Side-chain replacements in a nanobody against Fibrobacter peptidase M15

The starting design is a 114-residue nanobody modelled against peptidase M15 from Fibrobacter, possibly a single domain of that protein.

Target: MKSEKIFPNFTLKEMLSTSTGLPNFPETWEQFVNLHSLAGFLQCVRNIYGKPIIVNSAFRSEAVNEKAGGVKSSYHLKGLAADIRGTDAKGNAELLGILKRNISQIDQLIAYRSVTSKRIRFIHVGLPEAEKKPRMQVMEK

Starting nanobody: QVQLVESGGGLVQVGGSLRLSCVVSGSVFNNPPLGWYRQAPGKRREMVADILTESITKYAGSVKGRFTISRDNAKKTSYLQMNNVKPEDTGVYYCRLRARFSYWGQGTQVTVSS

Folding the sequences together gives this model.
């Protein structure tokens, strides 16, 4: 199950990957459905970007989210958010541009930048819950 | 715009088999989750089976081991193979596609008779 490709460029394993060492597996069917939608969205972005997208973190169990310092209302808990990056700062800027052009499908988009260089380290993208209007929030931290 | 058309419903004897089909038309990207739901008279619509990929599926407990959901993404079609049907399987069967919004078909009647 974990190594199964959901889409050509995204596996269940990488969407569940965590550096915390803690168990990280969806407990509800809706979390699986959400994670599938998230992977599909990332596949669309990947097709435009044309280069690998690295998923730092996507689905988080409650334990993983707490250890990662995530808020209790985090969309990572719902399978609706991913922290992603390209292979370098130029790729990260290109990814952000693609995501901004598709903001109408995005609930929350946050670029995390280095304090000193101001280069993008990674991007948080959150999708709206089914049937809900996206907030289309764009932020930098 | 997305449309879902169910077919294959009808009258089936207790213990018999029936295969339902759901054809998806319109622009649909990334093969969104497909599912089958049913509604008996006087009851709420309930999930019967969902499919994300060929190997990631879920079944209602009442149909597990008797029904099989599958999909053919090239044909944009989902199938529900109903085996060993029971009277409680009677109802209108609806196909559901979960994209940004849920899309539903018009339903196909399944009637299990003795």
């Amino acid at each position: 199950m974990k190594s199964e490709k959901i889409f050509p460029n995204f596996t269940l394993k990488e969407m569940l990957s965590t550096s915390t060492g803690l168990p990280n597996f969806p407990e509800t069917w809706e979390q699986f459905v959400n994670l599938h939608s998230l992977a599909g969205f990332l596949q669309c972005v990947r097709n435009i970007y044309g280069k690998p997208i690295i998923v730092n973190s996507a689905f988080r169990s409650e334990a993983v989210n707490e250890k990662a310092g995530g808020v209790k209302s985090s969309y990572h808990l719902k399978g609706l958010a991913a922290d992603i990056r390209g292979t370098d700062a130029k790729g990260n800027a290109e990814l952000l541009g693609i995501l901004k052009r598709n903001i109408s499908q995005i609930d929350q988009l946050i670029a995390y930048r280095s304090v000193t260089s101001k280069r993008i380290r990674f991007i948080h993208v959150g999708l709206p819950e089914a049937e809900k209007k996206p907030r289309m929030q764009v932020m930098e931290k | 715009q997305v449309q879902l058309v169910e077919s294959g419903g009808g009258l089936v004897q207790v213990g018999g088999s029936l295969r339902l089909s759901c054809v998806v038309s319109g622009s649909v990207f990334n093969n969104p989750p497909l599912g089958w739901y049913r509604q008996a008279p006087g009851k709420r619509r309930e999930m019967v089976a969902d499919i994300l990929t060929e190997s990631i599926t879920k079944y209602a407990g009442s149909v597990k081991g008797r029904f099989t959901i599958s999909r053919d993404n090239a044909k944009k079609t989902s199938y529900l193979q109903m085996n060993n049907v029971k009277p409680e399987d009677t109802g209108v069967y609806y196909c559901r596609l979960r994209a940004r919004f849920s899309y539903w078909g018009q339903g196909t009647q399944v009637t299990v008779s003795s």

Residues are numbered sequentially along each chain, not by an antibody scheme. All structures and effects on binding come from computation, and none has been measured.

The nanobody sits along a target helix. In CDR2, D50, L52, I56 and K58 gather around target W29, while T53 and S55 hydrogen-bond to target E4. In CDR1, N30 meets target F7 and G40, and P33 rests on target H36. In CDR3, R98 forms a salt bridge with target E30, and residues 100 to 102 run beside target E131. Each mutant is built on, and compared with, the best design so far, called the template.

The first mutant is F29Q in CDR1, where the phenylalanine has no stable contact with the target. Computed binding goes up, and this becomes the template. The glutamine makes no stable contact either, so the interface offers no direct explanation.

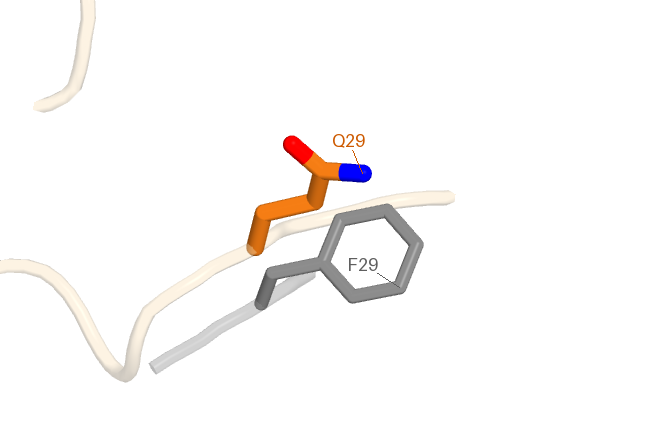
F29Q, with no target residue close enough to draw; close-ups show the old side chain in gray, the new in orange and target residues in blue. The close-ups each come from a single predicted structure, whose polar contacts are dashed; the text follows the consensus of the predictions, so the two can differ.

Next come P32L, L52I and R100A together. P32 grazes target H36, L52 lies against target W29, F32, V33 and H36, and R100 hydrogen-bonds to the backbone of target E131 and K132. The mutant ranks higher and is carried forward. The pose shifts: L32 reaches target F7, A100 meets target L127, and I52 keeps the leucine's partners. Q29 now touches target Q43 and C44, and N31 meets target F7, while N30 and S55 loosen their hold. The new nonpolar contacts may help, but no single replacement can be credited.

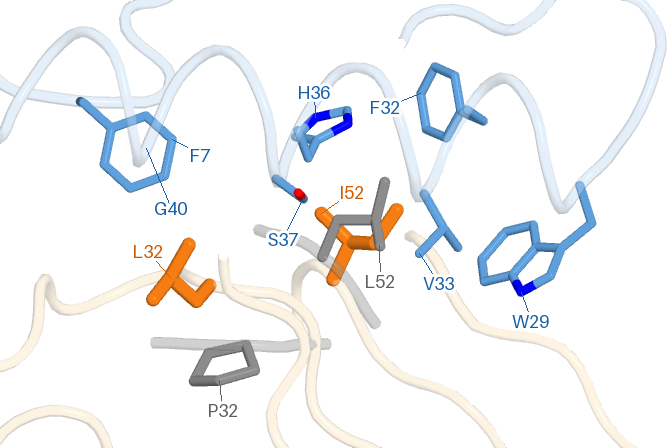
L52I and P32L with target F7, W29, F32, V33 and H36.

S102T adds a methyl group to a CDR3 serine that hydrogen-bonds to target E131. Computed binding holds steady, and the template stays. The threonine rests against that glutamate without the hydrogen bond, and R98 loses its salt bridge to target E30, suggesting that neither interaction is decisive.

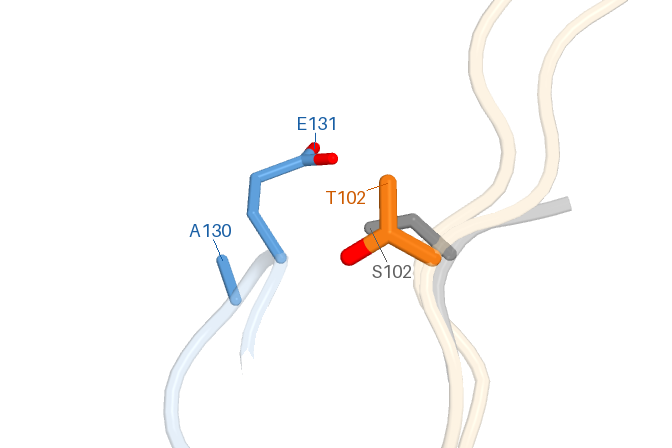
S102T beside target A130 and E131.

N30S shortens a CDR1 residue that now only brushes target F7. The mutant ranks level with the template and is not kept. Serine is just as peripheral, so there is probably little to gain or lose.

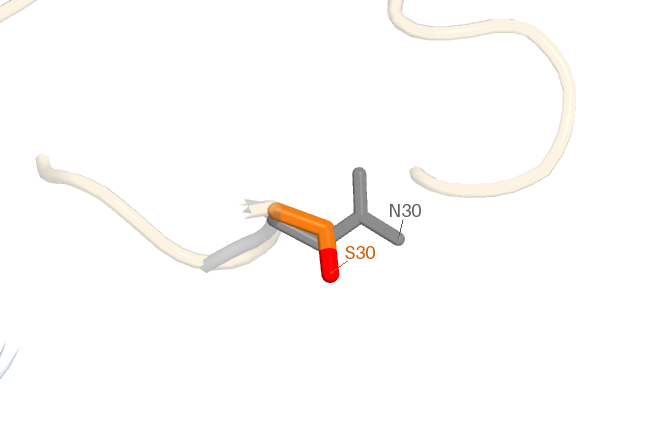
N30S, with no target residue near enough to show.

L32R, K58V and R98L alter all three loops. L32 touches target F7, and K58 lies against target W29. R98 pairs with target E30, hydrogen-bonds to target N34 and contacts target V33 and A130. Computed binding falls sharply, and the model cannot place the nanobody reliably. Any of the three could be responsible, since each removes a side chain in contact with the target.

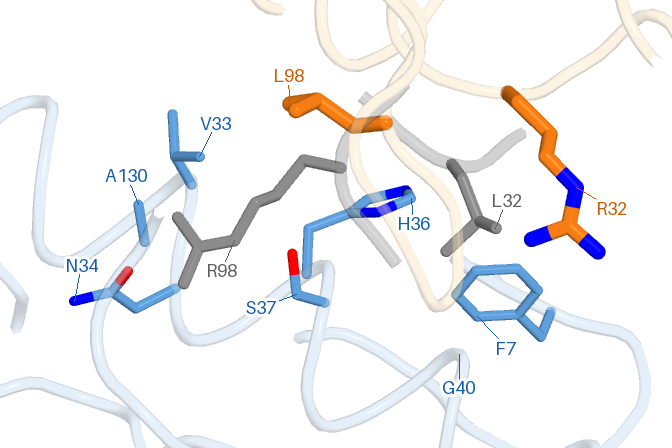
R98L and L32R with target F7, V33, N34 and A130.

K58I changes only the CDR2 lysine beside target W29. It is predicted to weaken binding greatly, leaving no dependable pose. A lysine can lay its flexible chain along an indole ring and bring its positive charge near the aromatic face. The shorter, branched isoleucine probably cannot substitute, and the earlier valine would share that limitation.

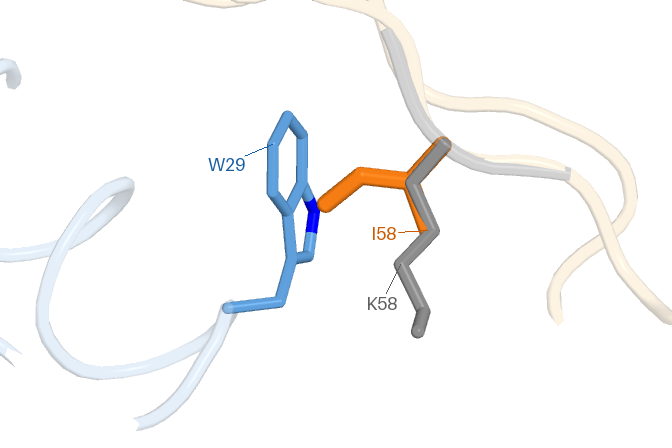
K58I beside target W29, with the mutant laid onto the template's pose.

In CDR3, A100L, F101L and S102V are combined. A100 touches target L127, F101 lies on target Q105 and P134, and S102 hydrogen-bonds to target E131. The mutant ranks far lower. L100 reaches target F41, Q105 and L127, L101 has no lasting partner, and V102 sits against target A130 and E131. R98 loses its bonds to target E30 and N34, so the added bulk may be displacing the loop.

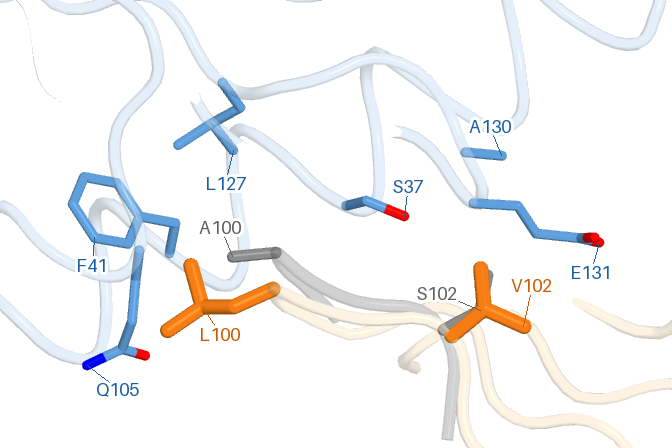
A100L and S102V with target F41, Q105, L127 and E131.

A100M changes just the alanine next to target L127. Computed binding drops steeply. Like leucine, methionine extends to target F41 and Q105, and again A99 loses its backbone hydrogen bond to target S37. That bond also disappears harmlessly with S102T, so crowding is the likelier cause. The starting arginine is large too, but it is accommodated in a different pose.

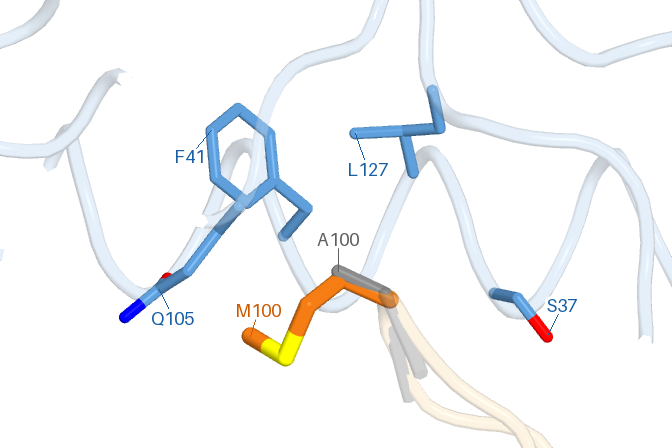
A100M among target S37, F41, Q105 and L127.

The next mutant carries N31T, L32Y and I52V. N31 hydrogen-bonds to the backbone of target I6, both N31 and L32 touch target F7, and I52 covers target W29, F32, V33 and H36. It ranks lower and is dropped. T31 only skims target F7, Y32 turns to target S37 and G40, and V52 no longer reaches target V33. Q29 and P33 also lose contacts as N30 gains some. The rearranged CDR1 or the smaller residue at 52 could account for the decline.

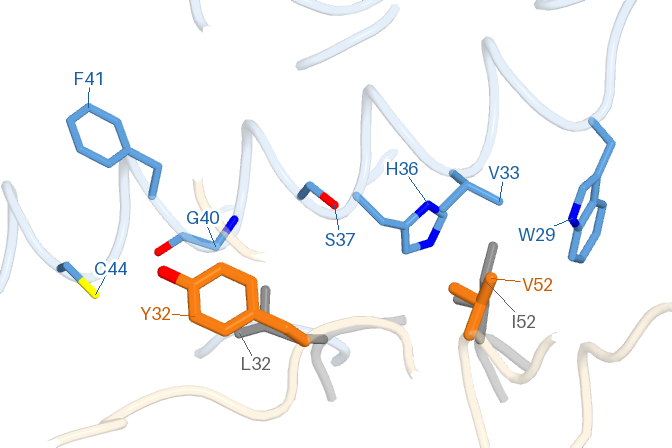
I52V and L32Y with target W29, V33, H36, S37 and G40.

F101A removes the CDR3 ring that lies on target Q105 and P134. Computed binding is essentially unchanged, and the template keeps its phenylalanine. Alanine makes no stable contact, so the ring seems to contribute little, and F101L is unlikely to explain the earlier large drop.

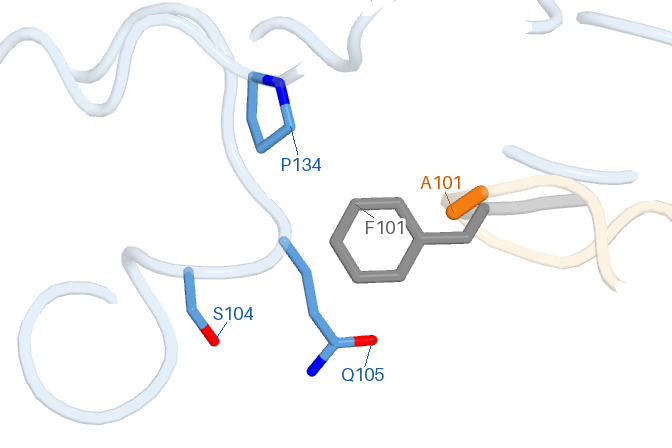
F101A near target S104, Q105 and P134.

N30L, I52T and R98K follow. N30 is at the fringe of target F7, I52 sits in the patch around target W29, and R98 bonds to target E30 and N34. The set is predicted to weaken binding severely, and no reliable pose emerges. Threonine brings a hydroxyl into a largely nonpolar patch, and lysine keeps the charge but lacks arginine's broad hydrogen-bonding group. Either could matter, as could the leucine.

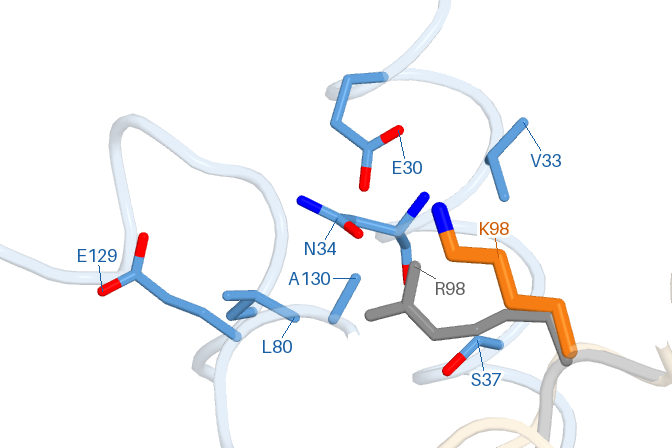
R98K with target E30, V33, N34 and A130, laid onto the template's pose.

N30Y and R98E change the same marginal neighbour of target F7 and the same partner of target E30 and N34. This mutant ranks far below the template, with its placement uncertain. A glutamate near target E30, E129 and E131 would plausibly be repelled, although the tyrosine's effect cannot be separated out.

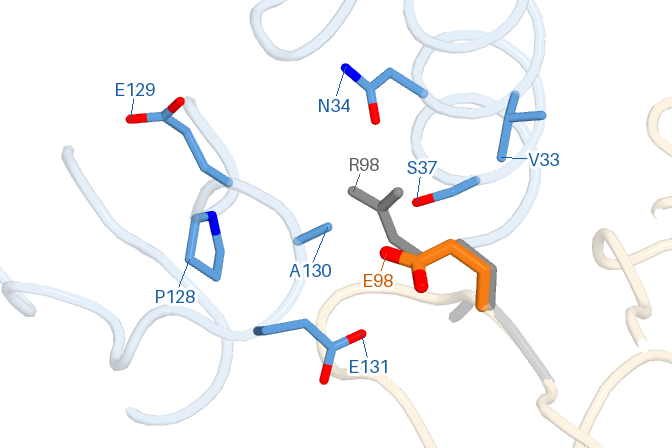
R98E with target N34, E129, A130 and E131, laid onto the template's pose.

N31G and I56L come next. N31 engages target F7 and the backbone of target I6, and I56 in CDR2 touches target W29 and F32. Computed binding goes up, making this the new template. G31 only brushes target F7, L56 keeps target W29 alone, and the salt bridge from R98 to target E30 disappears. These losses do not explain the gain. Glycine may relax CDR1, or leucine may suit the tryptophan better.

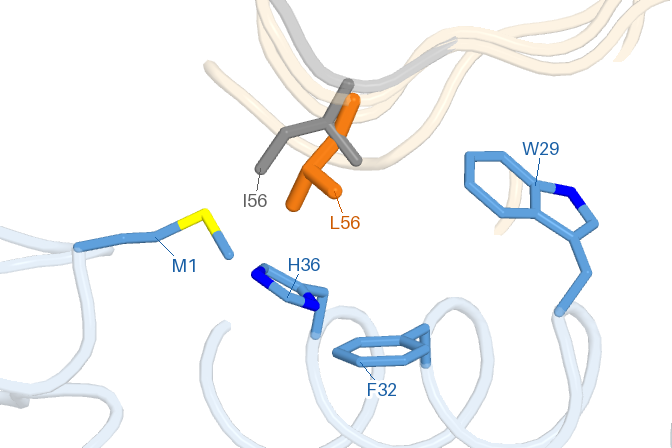
I56L with target M1, W29, F32 and H36.

L32M is paired with R98S. L32 touches target F7, while R98 contacts target V33 and A130 and hydrogen-bonds to target N34 and, through its backbone, S37. The mutant ranks much lower. M32 keeps target F7 and adds target S37 and G40, but S98 retains only the backbone bond. Losing the arginine side chain is the more likely cause, consistent with every other mutant at 98.

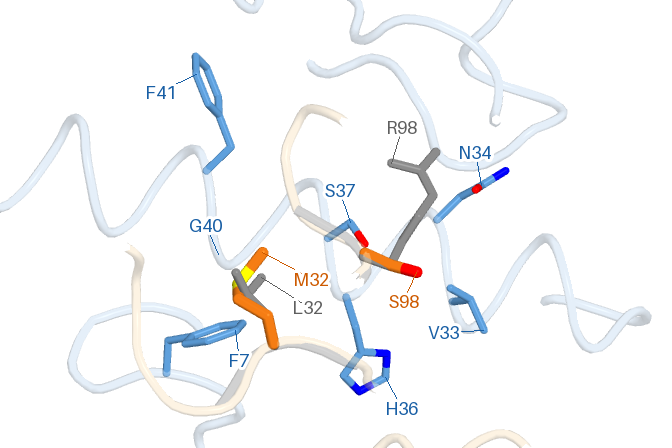
R98S and L32M with target F7, V33, N34, S37 and G40.

I51H replaces a CDR2 residue in faint contact with target W29. Computed binding goes down, even though R98 regains its salt bridge to target E30. The histidine has no stable target contact. This position usually faces a nanobody's core, so a polar ring may disturb the support for CDR2.

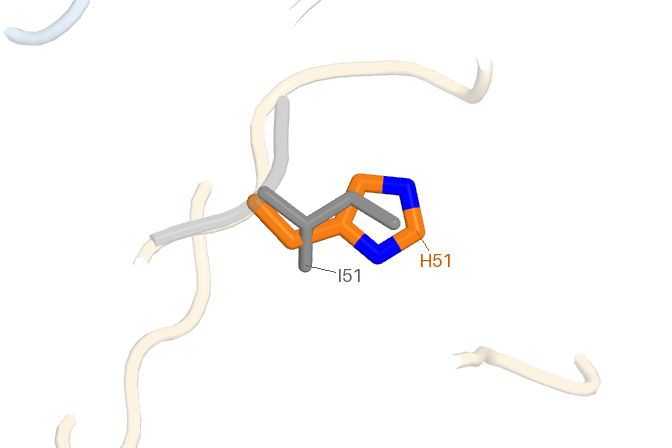
I51H, with no target residue within drawing range.

N30T, L34I and S102T form another set. N30 skims target F7, L34 in CDR1 has no regular target partner, and S102 hydrogen-bonds to target E131. The ranking hardly moves, and the template stands. T30 and I34 stay as uninvolved as their predecessors, while T102 leans on target E131 and bonds to its backbone. These conservative changes appear to preserve the fit.

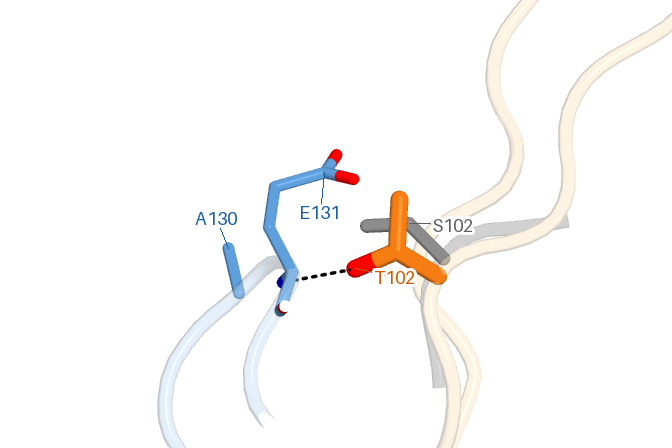
S102T next to target A130 and E131.

S102N puts an amide in place of the hydroxyl that bonds to target E131. It is predicted to leave binding about the same and is not adopted. Asparagine also hydrogen-bonds to that glutamate, suggesting that several small polar residues serve equally well.

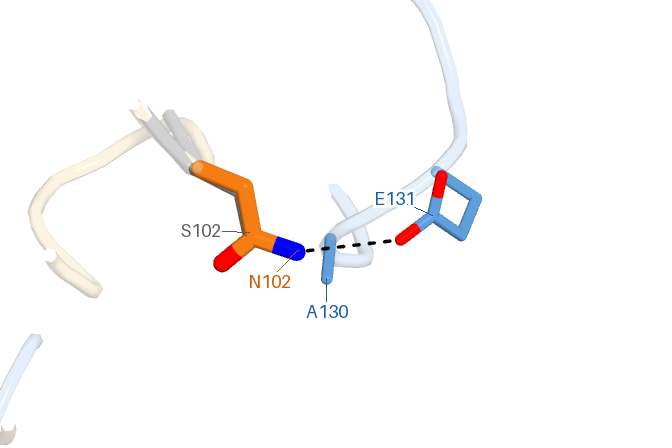
S102N alongside target A130 and E131.

L32D, D50V and A99V are made together. L32 touches target F7, D50 contacts and hydrogen-bonds to target W29, and the backbone of A99 bonds to target S37. Computed binding goes down heavily, with no trustworthy pose. Aspartate puts a charge beside a phenyl ring, V50 cannot accept a side-chain hydrogen bond, and V99 may crowd the helix. Their separate effects are unknown.

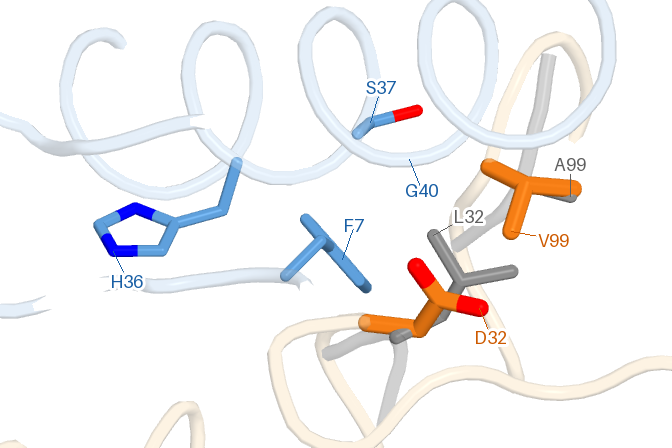
L32D and A99V with target F7, H36, S37 and G40, laid onto the template's pose.

The best design overall carries F29Q, N31G, P32L, L52I, I56L and R100A. It ranks far above the start and has a confidently predicted interface, in which nanobody R96 and framework W104 also engage target E131.

Final nanobody: QVQLVESGGGLVQVGGSLRLSCVVSGSVQNGLPLGWYRQAPGKRREMVADIITESLTKYAGSVKGRFTISRDNAKKTSYLQMNNVKPEDTGVYYCRLRAAFSYWGQGTQVTVSS

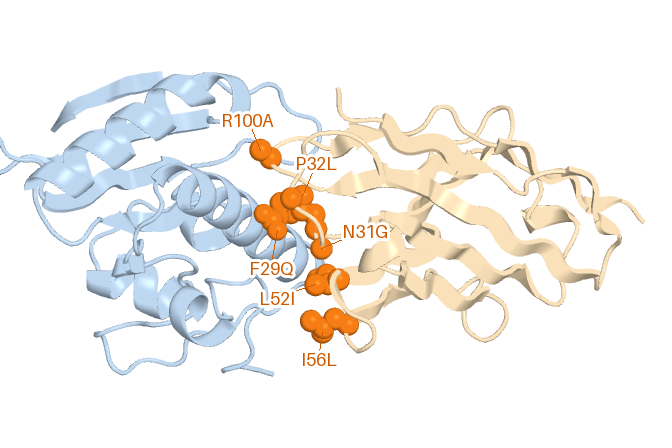
The final complex, with the target pale blue, the nanobody pale orange and the side chains that differ from the start as orange spheres.

The predictions favor a binder that surrounds target W29, with lysine at 58, a hydrogen-bond acceptor such as aspartate at 50, and aliphatic residues at 52 and 56. Isoleucine at 52 also covers target F32, V33 and H36, and leucine at 32 meets target F7. Of these positions, only 58 is tested alone. Just behind them, isoleucine is preferred to histidine at 51. At the CDR1 edge, glutamine is favored over phenylalanine at 29, and the best design has glycine at 31.

In CDR3, the predictions favor arginine at 98, reaching target V33, N34 and A130, although its salt bridge seems dispensable and it is never replaced alone. They also favor small residues at 99 and 100, near target S37 and L127, with firmer evidence at 100. Positions 30 and 102 accept small polar alternatives, and 101 can lose its ring. The changes to avoid are a branched aliphatic residue at 58, leucine or methionine at 100, and probably any loss of the arginine at 98.